The surface covered by the binder lay around the N-terminal strand of the glycerol-3-phosphate responsive antiterminator from Eubacteriales, and took in parts of several other strands and nearby loops. The binder was a 119-residue nanobody (VHH). All structures and binding effects described here were computed, and none was measured.

Target sequence: MIRFKHPTVIAAVRTDADFASALTSESRLIFDLMPSIRKVKERTDRAHQAGKRLFLHMDLVEGIGKDAAGLEYVREQGADGIISTRAGMIRPAKETGLLTVQRFFMVDSQSVRTAEETLKTTRADMIEVMPGLLPKVIEKLAVSGRTPVIAGGLIETVEEIRAAFAAGASAVSTAKVELWKNFARLTENVTADD

Starting nanobody: QLQLVETGGGLVKPGGSLRLSCVVSGFTYQVYYLAWVRQAPGKELEWVSSISLNDGSTYYEDSVKGRFTISTDNAKNTLYLQMSSLKPEDTAVYYCARDYDRGDMWDYWGQGTQVTVSS

This is the structural model for those sequences.
Amino acid sequence: MIRFKHPTVIAAVRTDADFASALTSESRLIFDLMPSIRKVKERTDRAHQAGKRLFLHMDLVEGIGKDAAGLEYVREQGADGIISTRAGMIRPAKETGLLTVQRFFMVDSQSVRTAEETLKTTRADMIEVMPGLLPKVIEKLAVSGRTPVIAGGLIETVEEIRAAFAAGASAVSTAKVELWKNFARLTENVTADD
Amino acid sequence: QLQLVETGGGLVKPGGSLRLSCVVSGFTYQVYYLAWVRQAPGKELEWVSSISLNDGSTYYEDSVKGRFTISTDNAKNTLYLQMSSLKPEDTAVYYCARDYDRGDMWDYWGQGTQVTVSS
């Protein structure tokens, strides 16, 4: 079961420019939201050279099959893990030896129960909840499970990151480059709670 | 599949020593670090120590520095934790773990081995 020593911020990237910014940021985990067969090897090598871990969002991947062969390919290129909304991607990715982030959209009160039930079968290593700032959802998933909760989507301020951490999120995923820094202020507040 | 099997726990008096072992098999993953983590009764899991499989660098949580030594054999099939000057607060279930970020992000799934330090 994955554990984080301190709550952290994950750099979610779409462009080459944002990827380059992520490599020099404080973030140690990078979510590539726009992976491509033409870039996976280079981006993986650059991430590892910078001391970072790279996860590939497989639902919209360019040029790589969304099947066991495609998963084996990205593992062979050195990818650390994948992100998917699809149980059919999560189970084979685990068998291939990739870390798995299962993404869930929280559209109503039933979404949490559906996520908990689906997780029992997929056994994803981490859960990403969308939108990111749903404190009661985060708290429920974090308290009940051994699976770390990532708060993703629509987190645009330091205060929103702190709120997600206070609710029990192990990480926040954000595309806002300006939020990929100054982690000491974020973790100091979380670790100082009495 | 990567498997981690912990042994070597037991009951020991304060100031005593123990050596924990973790047999590692199924290296089908990219594994950069191995680690020891522990869970005391009623407490959260706590990272203890890590070793780099690439260059042998070691890292320790502040409370165990100078008392605990992490090591591997040459074949990297066995991870060790040599514990000395044991204190009652070292009482925990100890797990070996795959470490992704020098103690900041790790994964465990073994049964662990119980260490009890009591007079």

Residues are numbered sequentially along each chain, not by an antibody scheme. Each step was made on the current lead, the best design up to that point, and judged against it. The first lead was the starting nanobody, which could not be placed reliably on the target.

The first step combined p.Met105Leu and p.Trp106Phe in the nanobody's CDR3, and the variant was expected to bind less tightly than the current lead. Both mutations kept hydrophobic character while changing the shape or size of the side chain. Neither design had a trustworthy binding mode, so the loss could not be traced to any contact, and the pair was dropped.

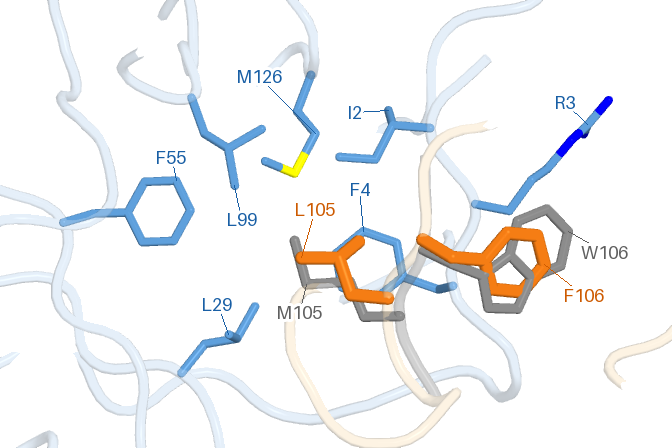
Close-up of p.Met105Leu and p.Trp106Phe, with old side chains in gray, new ones in orange, and target residues including Ile2, Arg3, Phe4 and Leu29 in blue. In every panel, a dashed line is a polar contact in that particular model; the discussion ignores those that don't recur across predictions.

Next came p.Tyr29Leu in CDR1 with p.Gly103Met in CDR3. Assessed for binding, this variant was predicted to be weaker than the current lead. One mutation removed an aromatic ring, and the other put a long side chain on a flexible glycine position. The placement remained uncertain and offered no explanation, and the starting sequence stayed.

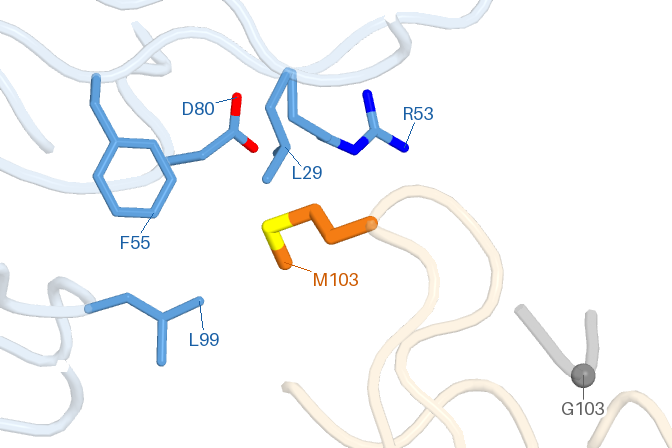
Close-up of p.Gly103Met, with the old binder laid onto the new pose and target Leu29, Arg53, Phe55, Asp80 and Leu99 drawn.

The CDR3 pair p.Tyr100Gly and p.Asp101Gln was computed to be unfavorable for binding. Exchanging tyrosine for glycine generally loosens a loop, and glutamine in place of aspartate removes a charge. Either might have mattered, but there was still no dependable model of the complex in which to check, and neither was kept.

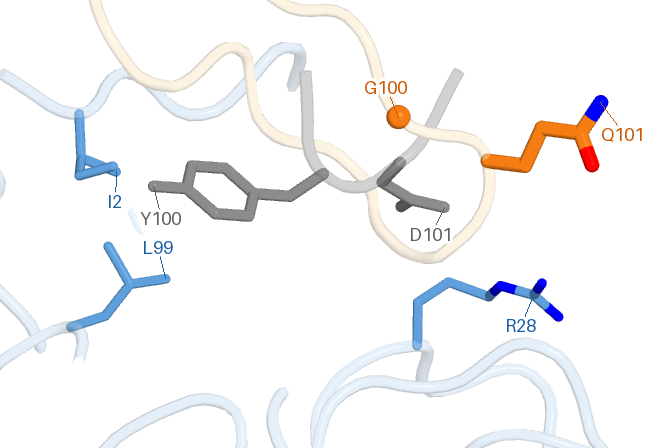
Close-up of p.Tyr100Gly and p.Asp101Gln with target Ile2, Arg28 and Leu99.

Against the current lead, p.Gln30Asn in CDR1 with p.Met105Trp in CDR3 won on predicted binding, and by a large margin. The nanobody now took up a well-defined position. Its Trp105 nestled among target Ile2, Phe4, Leu29, Arg53, Phe55 and Leu99, while its Asn30 made a backbone hydrogen bond to target Arg53. A broad, rigid indole suits such a mostly hydrophobic patch, and plausibly anchored the loop better than a slender methionine could. The mutations arrived together, however, so the gain belonged to the pair, and both were carried forward.

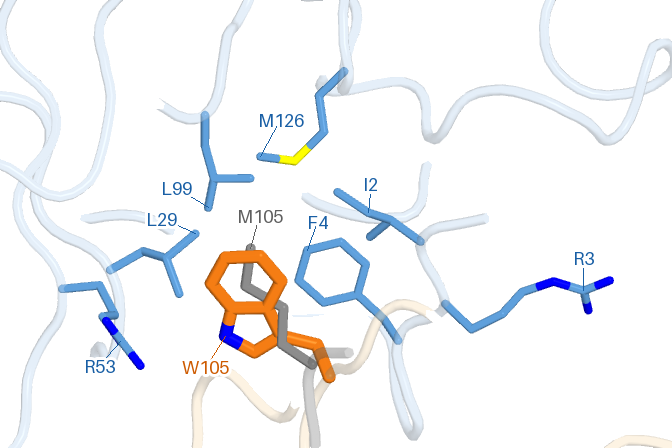
Close-up of p.Met105Trp with target residues including Ile2, Phe4, Leu29, Arg53 and Leu99.

The following step made p.Tyr100Leu and p.Asp101Ser in CDR3, and the modelled effect on binding was strongly unfavorable. In the lead, Tyr100 rested against target Leu99 and made a backbone hydrogen bond to target Arg53, while Asp101 lay against target Arg28 and formed a salt bridge with it. With both replaced, the complex could no longer be modelled with confidence. This stretch of the loop seemed to help seat the nanobody, though the step could not separate the two positions. The lead stood.

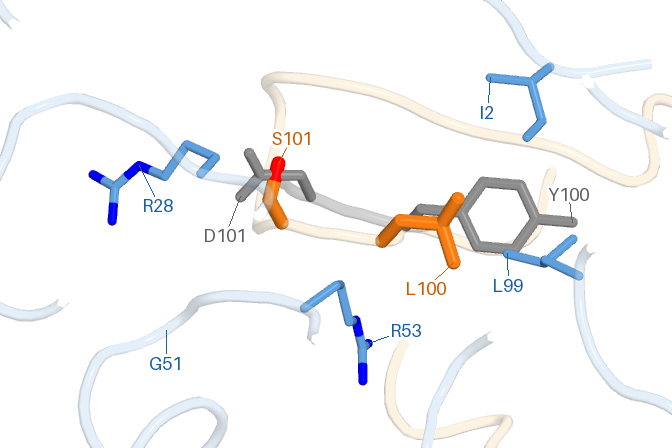
Close-up of p.Tyr100Leu and p.Asp101Ser with target residues including Arg28, Arg53 and Leu99.

The p.Asp101Glu variant was expected to bind less tightly than the current lead, and was set aside. Glutamate kept both the packing and the salt bridge with target Arg28, and the nanobody's Arg102 no longer sat close to that like charge. The contacts therefore did not explain the loss. Possibly the extra methylene made the side chain harder to accommodate.

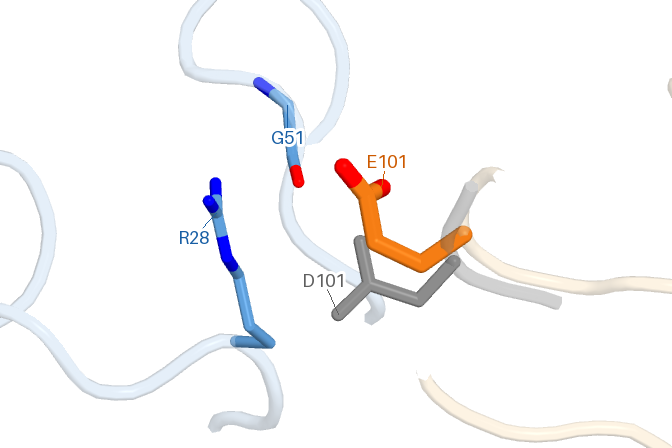
Close-up of p.Asp101Glu with target Arg28 and Gly51.

When p.Asp101Asn was assessed at the same position, its predicted binding was about as strong as that of the current lead. Asparagine still leaned on target Arg28 but could not form the salt bridge, and the close approach of binder Arg102 to Arg28 also disappeared. A lost attraction and a lost repulsion may have cancelled, or a short polar side chain may have mattered more than its charge. With no gain, aspartate stayed.

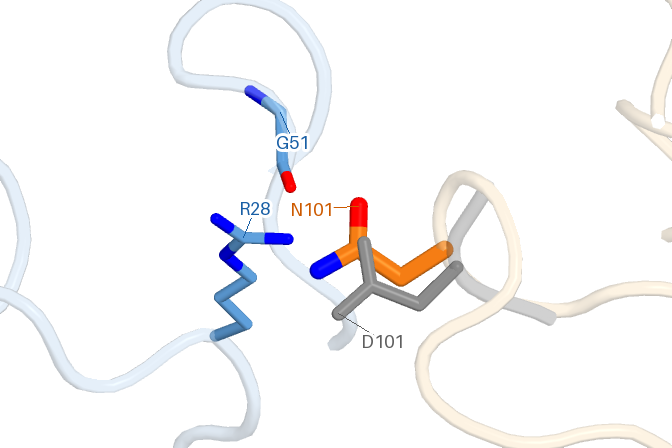
Close-up of p.Asp101Asn with target Arg28 and Gly51.

Pairing p.Asn30Met in CDR1 with p.Asp107Ile in CDR3 was computed to be highly unfavorable. In the lead, Asn30 had its backbone hydrogen bond to target Arg53, and Asp107 hydrogen-bonded to the backbone of target Met1 while touching Ile2. The variant had no reliable placement and was discarded. An isoleucine side chain cannot make the bond to Met1, which is one plausible cause, but the methionine could have contributed too.

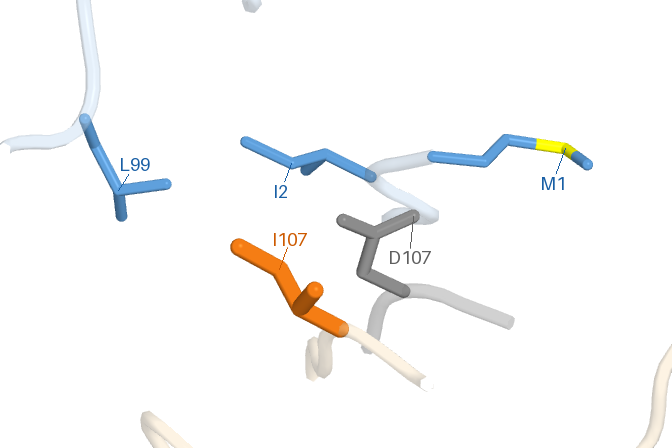
Close-up of p.Asp107Ile with target Met1, Ile2 and Leu99.

Against the current lead, p.Arg102Gln in CDR3 lost on predicted binding. It removed the positive charge beside target Arg28, leaving a glutamine that only grazed target Lys5, but the nanobody also shifted. Binder Leu45 now met target Arg3, binder Asp99 formed a salt bridge with Lys5, and binder Tyr100 moved its packing from Leu99 to Arg53. Meanwhile binder Tyr32 came off target Arg53, and Asp101 lost its packing against target Arg28. The rearrangement apparently cost more than the relief of repulsion returned, so Arg102 remained.

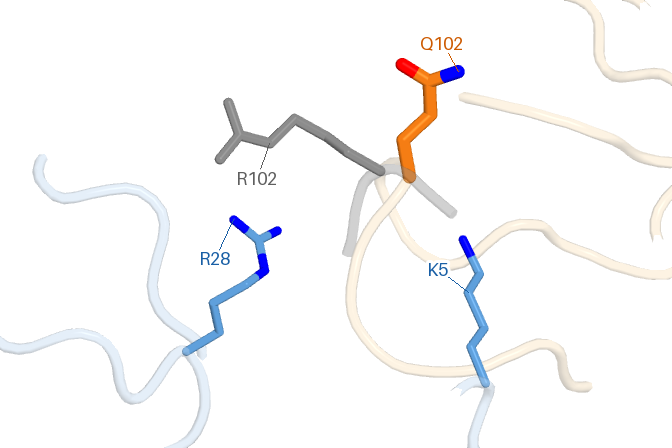
Close-up of p.Arg102Gln with target Lys5 and Arg28.

For p.Asp104Tyr, also in CDR3, the modelled effect on binding was strongly favorable. The aspartate had engaged the target only through a main-chain hydrogen bond with the backbone of Lys5. Tyrosine preserved that bond, and also lay against target Arg28 and hydrogen-bonded to it. An aromatic ring with a hydroxyl is a good partner for arginine, offering both a flat face and a polar tip, and this probably accounted for the gain. The variant became the current lead.

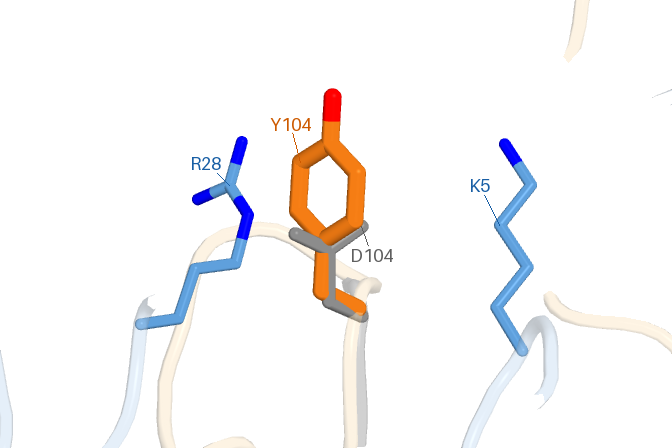
Close-up of p.Asp104Tyr with target Lys5 and Arg28.

The p.Asp107Asn variant was expected to bind more tightly than the current lead. Binder Asp107 had been bonded to the backbone of target Met1 and in contact with Ile2, but it also sat near the negative charge of target Asp125. Asparagine, nearly the same shape but neutral, kept the useful contacts without the like-charge pairing. Relief of that repulsion was the simplest reading, and the mutation was carried forward.

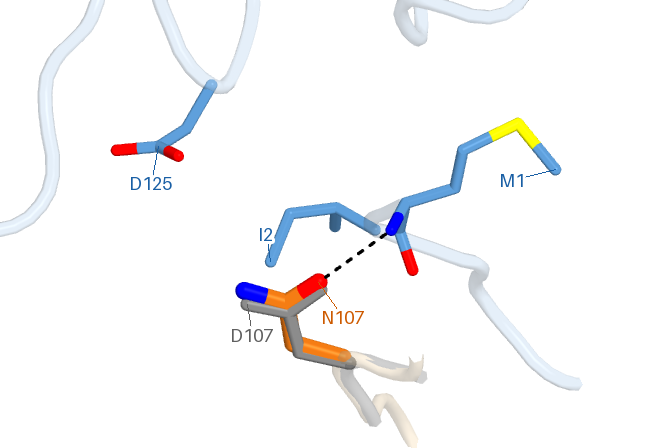
Close-up of p.Asp107Asn with target Met1, Ile2 and Asp125.

Binding was then assessed for p.Asp101Leu, and was predicted to be far weaker than for the current lead. Leucine gave up the salt bridge and lay against target Arg28 and Arg53. Binder Tyr104 gained packing and a hydrogen bond with target Thr8, and binder Arg102 was no longer near Arg28, yet none of this compensated. Since asparagine had been tolerated in an earlier lead, the lost charge alone was an unlikely cause. More probably a bulkier, nonpolar side chain was ill suited to a place beside arginines. Aspartate was retained.

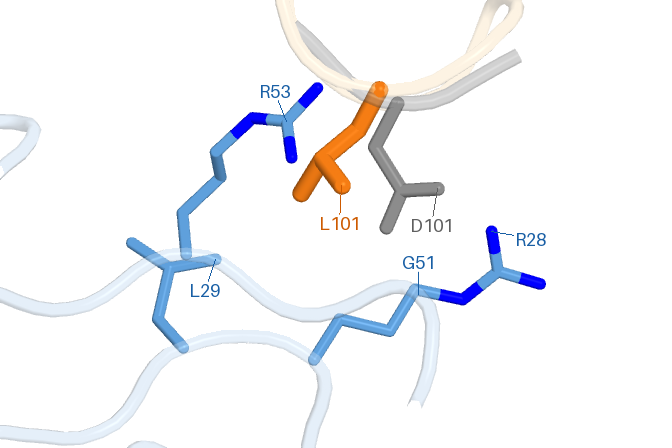
Close-up of p.Asp101Leu with target Arg28, Leu29, Gly51 and Arg53.

The combination of p.Tyr100Leu and p.Trp105Ile was computed to be unfavorable and was not kept. Leu100 held the same contacts as the tyrosine, but Ile105 reached only Phe4 and Leu29 of the target patch that tryptophan had covered. Binder Trp106 also lost its packing against target Lys5. In CDR1, Thr28 gained a backbone hydrogen bond to target Arg75, and Tyr32 gained packing and a hydrogen bond with target Asp80. A poorly filled patch was a reasonable suspect, although this step did not isolate it.

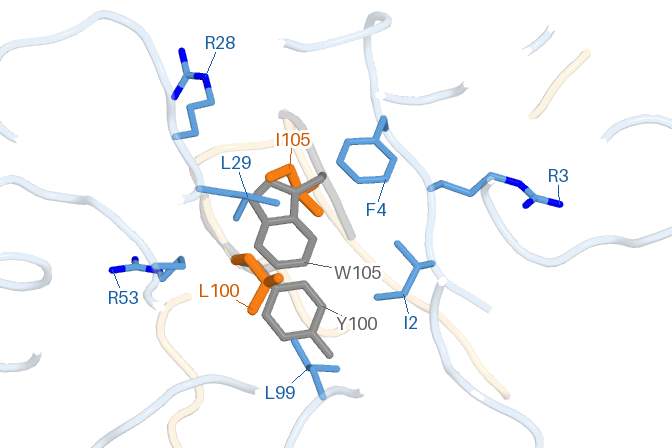
Close-up of p.Trp105Ile and p.Tyr100Leu with target residues including Ile2, Phe4, Leu29, Arg53 and Leu99.

Against the current lead, p.Tyr100Leu on its own lost heavily on predicted binding. The backbone hydrogen bond to target Arg53 and the contact with Leu99 both survived, so the contacts gave no clear reason. The ring may have fitted the surface better or supported the shape of CDR3. The loss was larger than when p.Trp105Ile accompanied it, a warning that effects in this loop did not simply add. Tyr100 stayed.

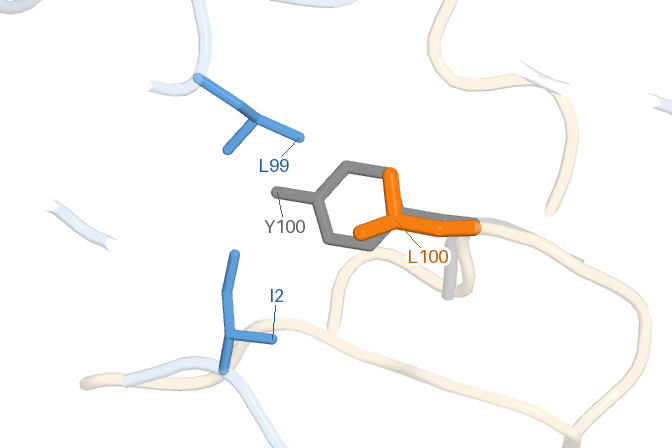
Close-up of p.Tyr100Leu with target Ile2 and Leu99.

The p.Tyr108Asp variant, altered at the end of CDR3, was expected to bind less tightly than the current lead. Tyr108 had both paired its backbone with that of target Met1 and packed against the residue, whereas aspartate scarcely reached it. A small charged group is a poor companion for methionine, and a new hydrogen bond from binder Tyr32 to target Asp80 evidently did not make up the difference. The lead was unchanged.

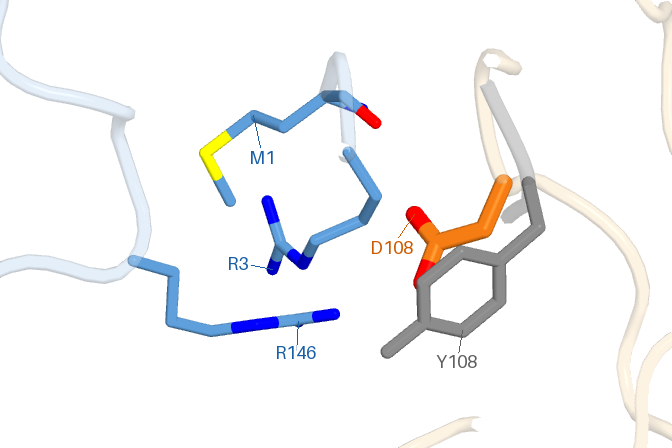
Close-up of p.Tyr108Asp with target Met1, Arg3 and Arg146.

For p.Trp106Leu in CDR3, the modelled effect on binding was strongly unfavorable. Trp106 had made a main-chain hydrogen bond with the backbone of target Arg3 and spread across Arg3, Phe4 and Lys5. Leucine kept only the hydrogen bond. New packing of binder Leu45 against target Arg3, and of binder Tyr104 against Lys5, did not rescue it. Backbone pairing here seemed to need the broad cover of the indole as well, and the mutation was dropped.

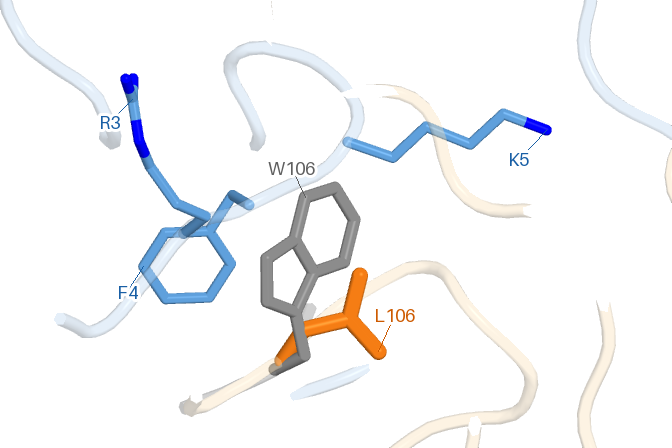
Close-up of p.Trp106Leu with target Arg3, Phe4 and Lys5.

The best design overall carried p.Gln30Asn, p.Asp104Tyr, p.Met105Trp and p.Asp107Asn. It had a confidently modelled interface and was predicted to bind far better than the start.

Final nanobody: QLQLVETGGGLVKPGGSLRLSCVVSGFTYNVYYLAWVRQAPGKELEWVSSISLNDGSTYYEDSVKGRFTISTDNAKNTLYLQMSSLKPEDTAVYYCARDYDRGYWWNYWGQGTQVTVSS

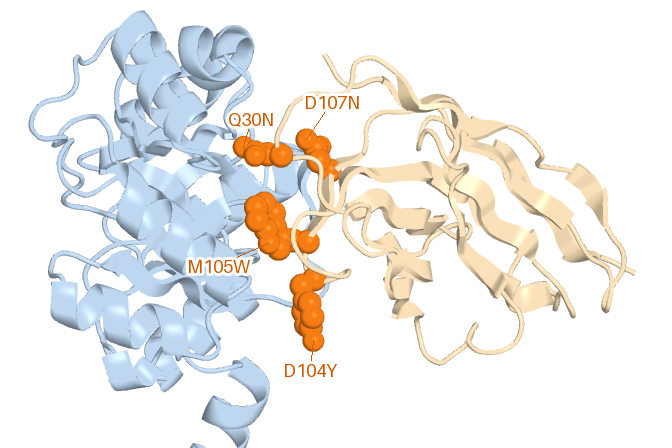
The whole final complex, with the target in pale blue, the binder in pale orange, and side chains that differ from the start as orange spheres.

What the predictions favored was a CDR3 running along the target's N-terminal strand, with the backbones of binder residues 104, 106 and 108 paired to target Lys5, Arg3 and Met1. Large aromatic side chains did best around this pairing: Trp105 on the hydrophobic patch around target Phe4, Leu29 and Phe55, Trp106 over the strand, Tyr108 on Met1, Tyr104 on Arg28 and Tyr100 on Leu99. Outside CDR3, binder Tyr32 lay against target Arg53 and framework Glu61 formed a salt bridge with target Lys5. The early hydrogen bond from binder Asn30 was not among the final contacts, and its contribution remained uncertain.

At the polar positions, the predictions favored short side chains: aspartate or asparagine at binder position 101, and neutral asparagine at 107 beside target Asp125. They argued against shrinking the aromatics, putting a longer or hydrophobic residue at 101, or leaving an acid at 107. Removing a like charge was favored where the surrounding contacts survived, as at 107, but not at binder Arg102, where glutamine came with a shifted interface.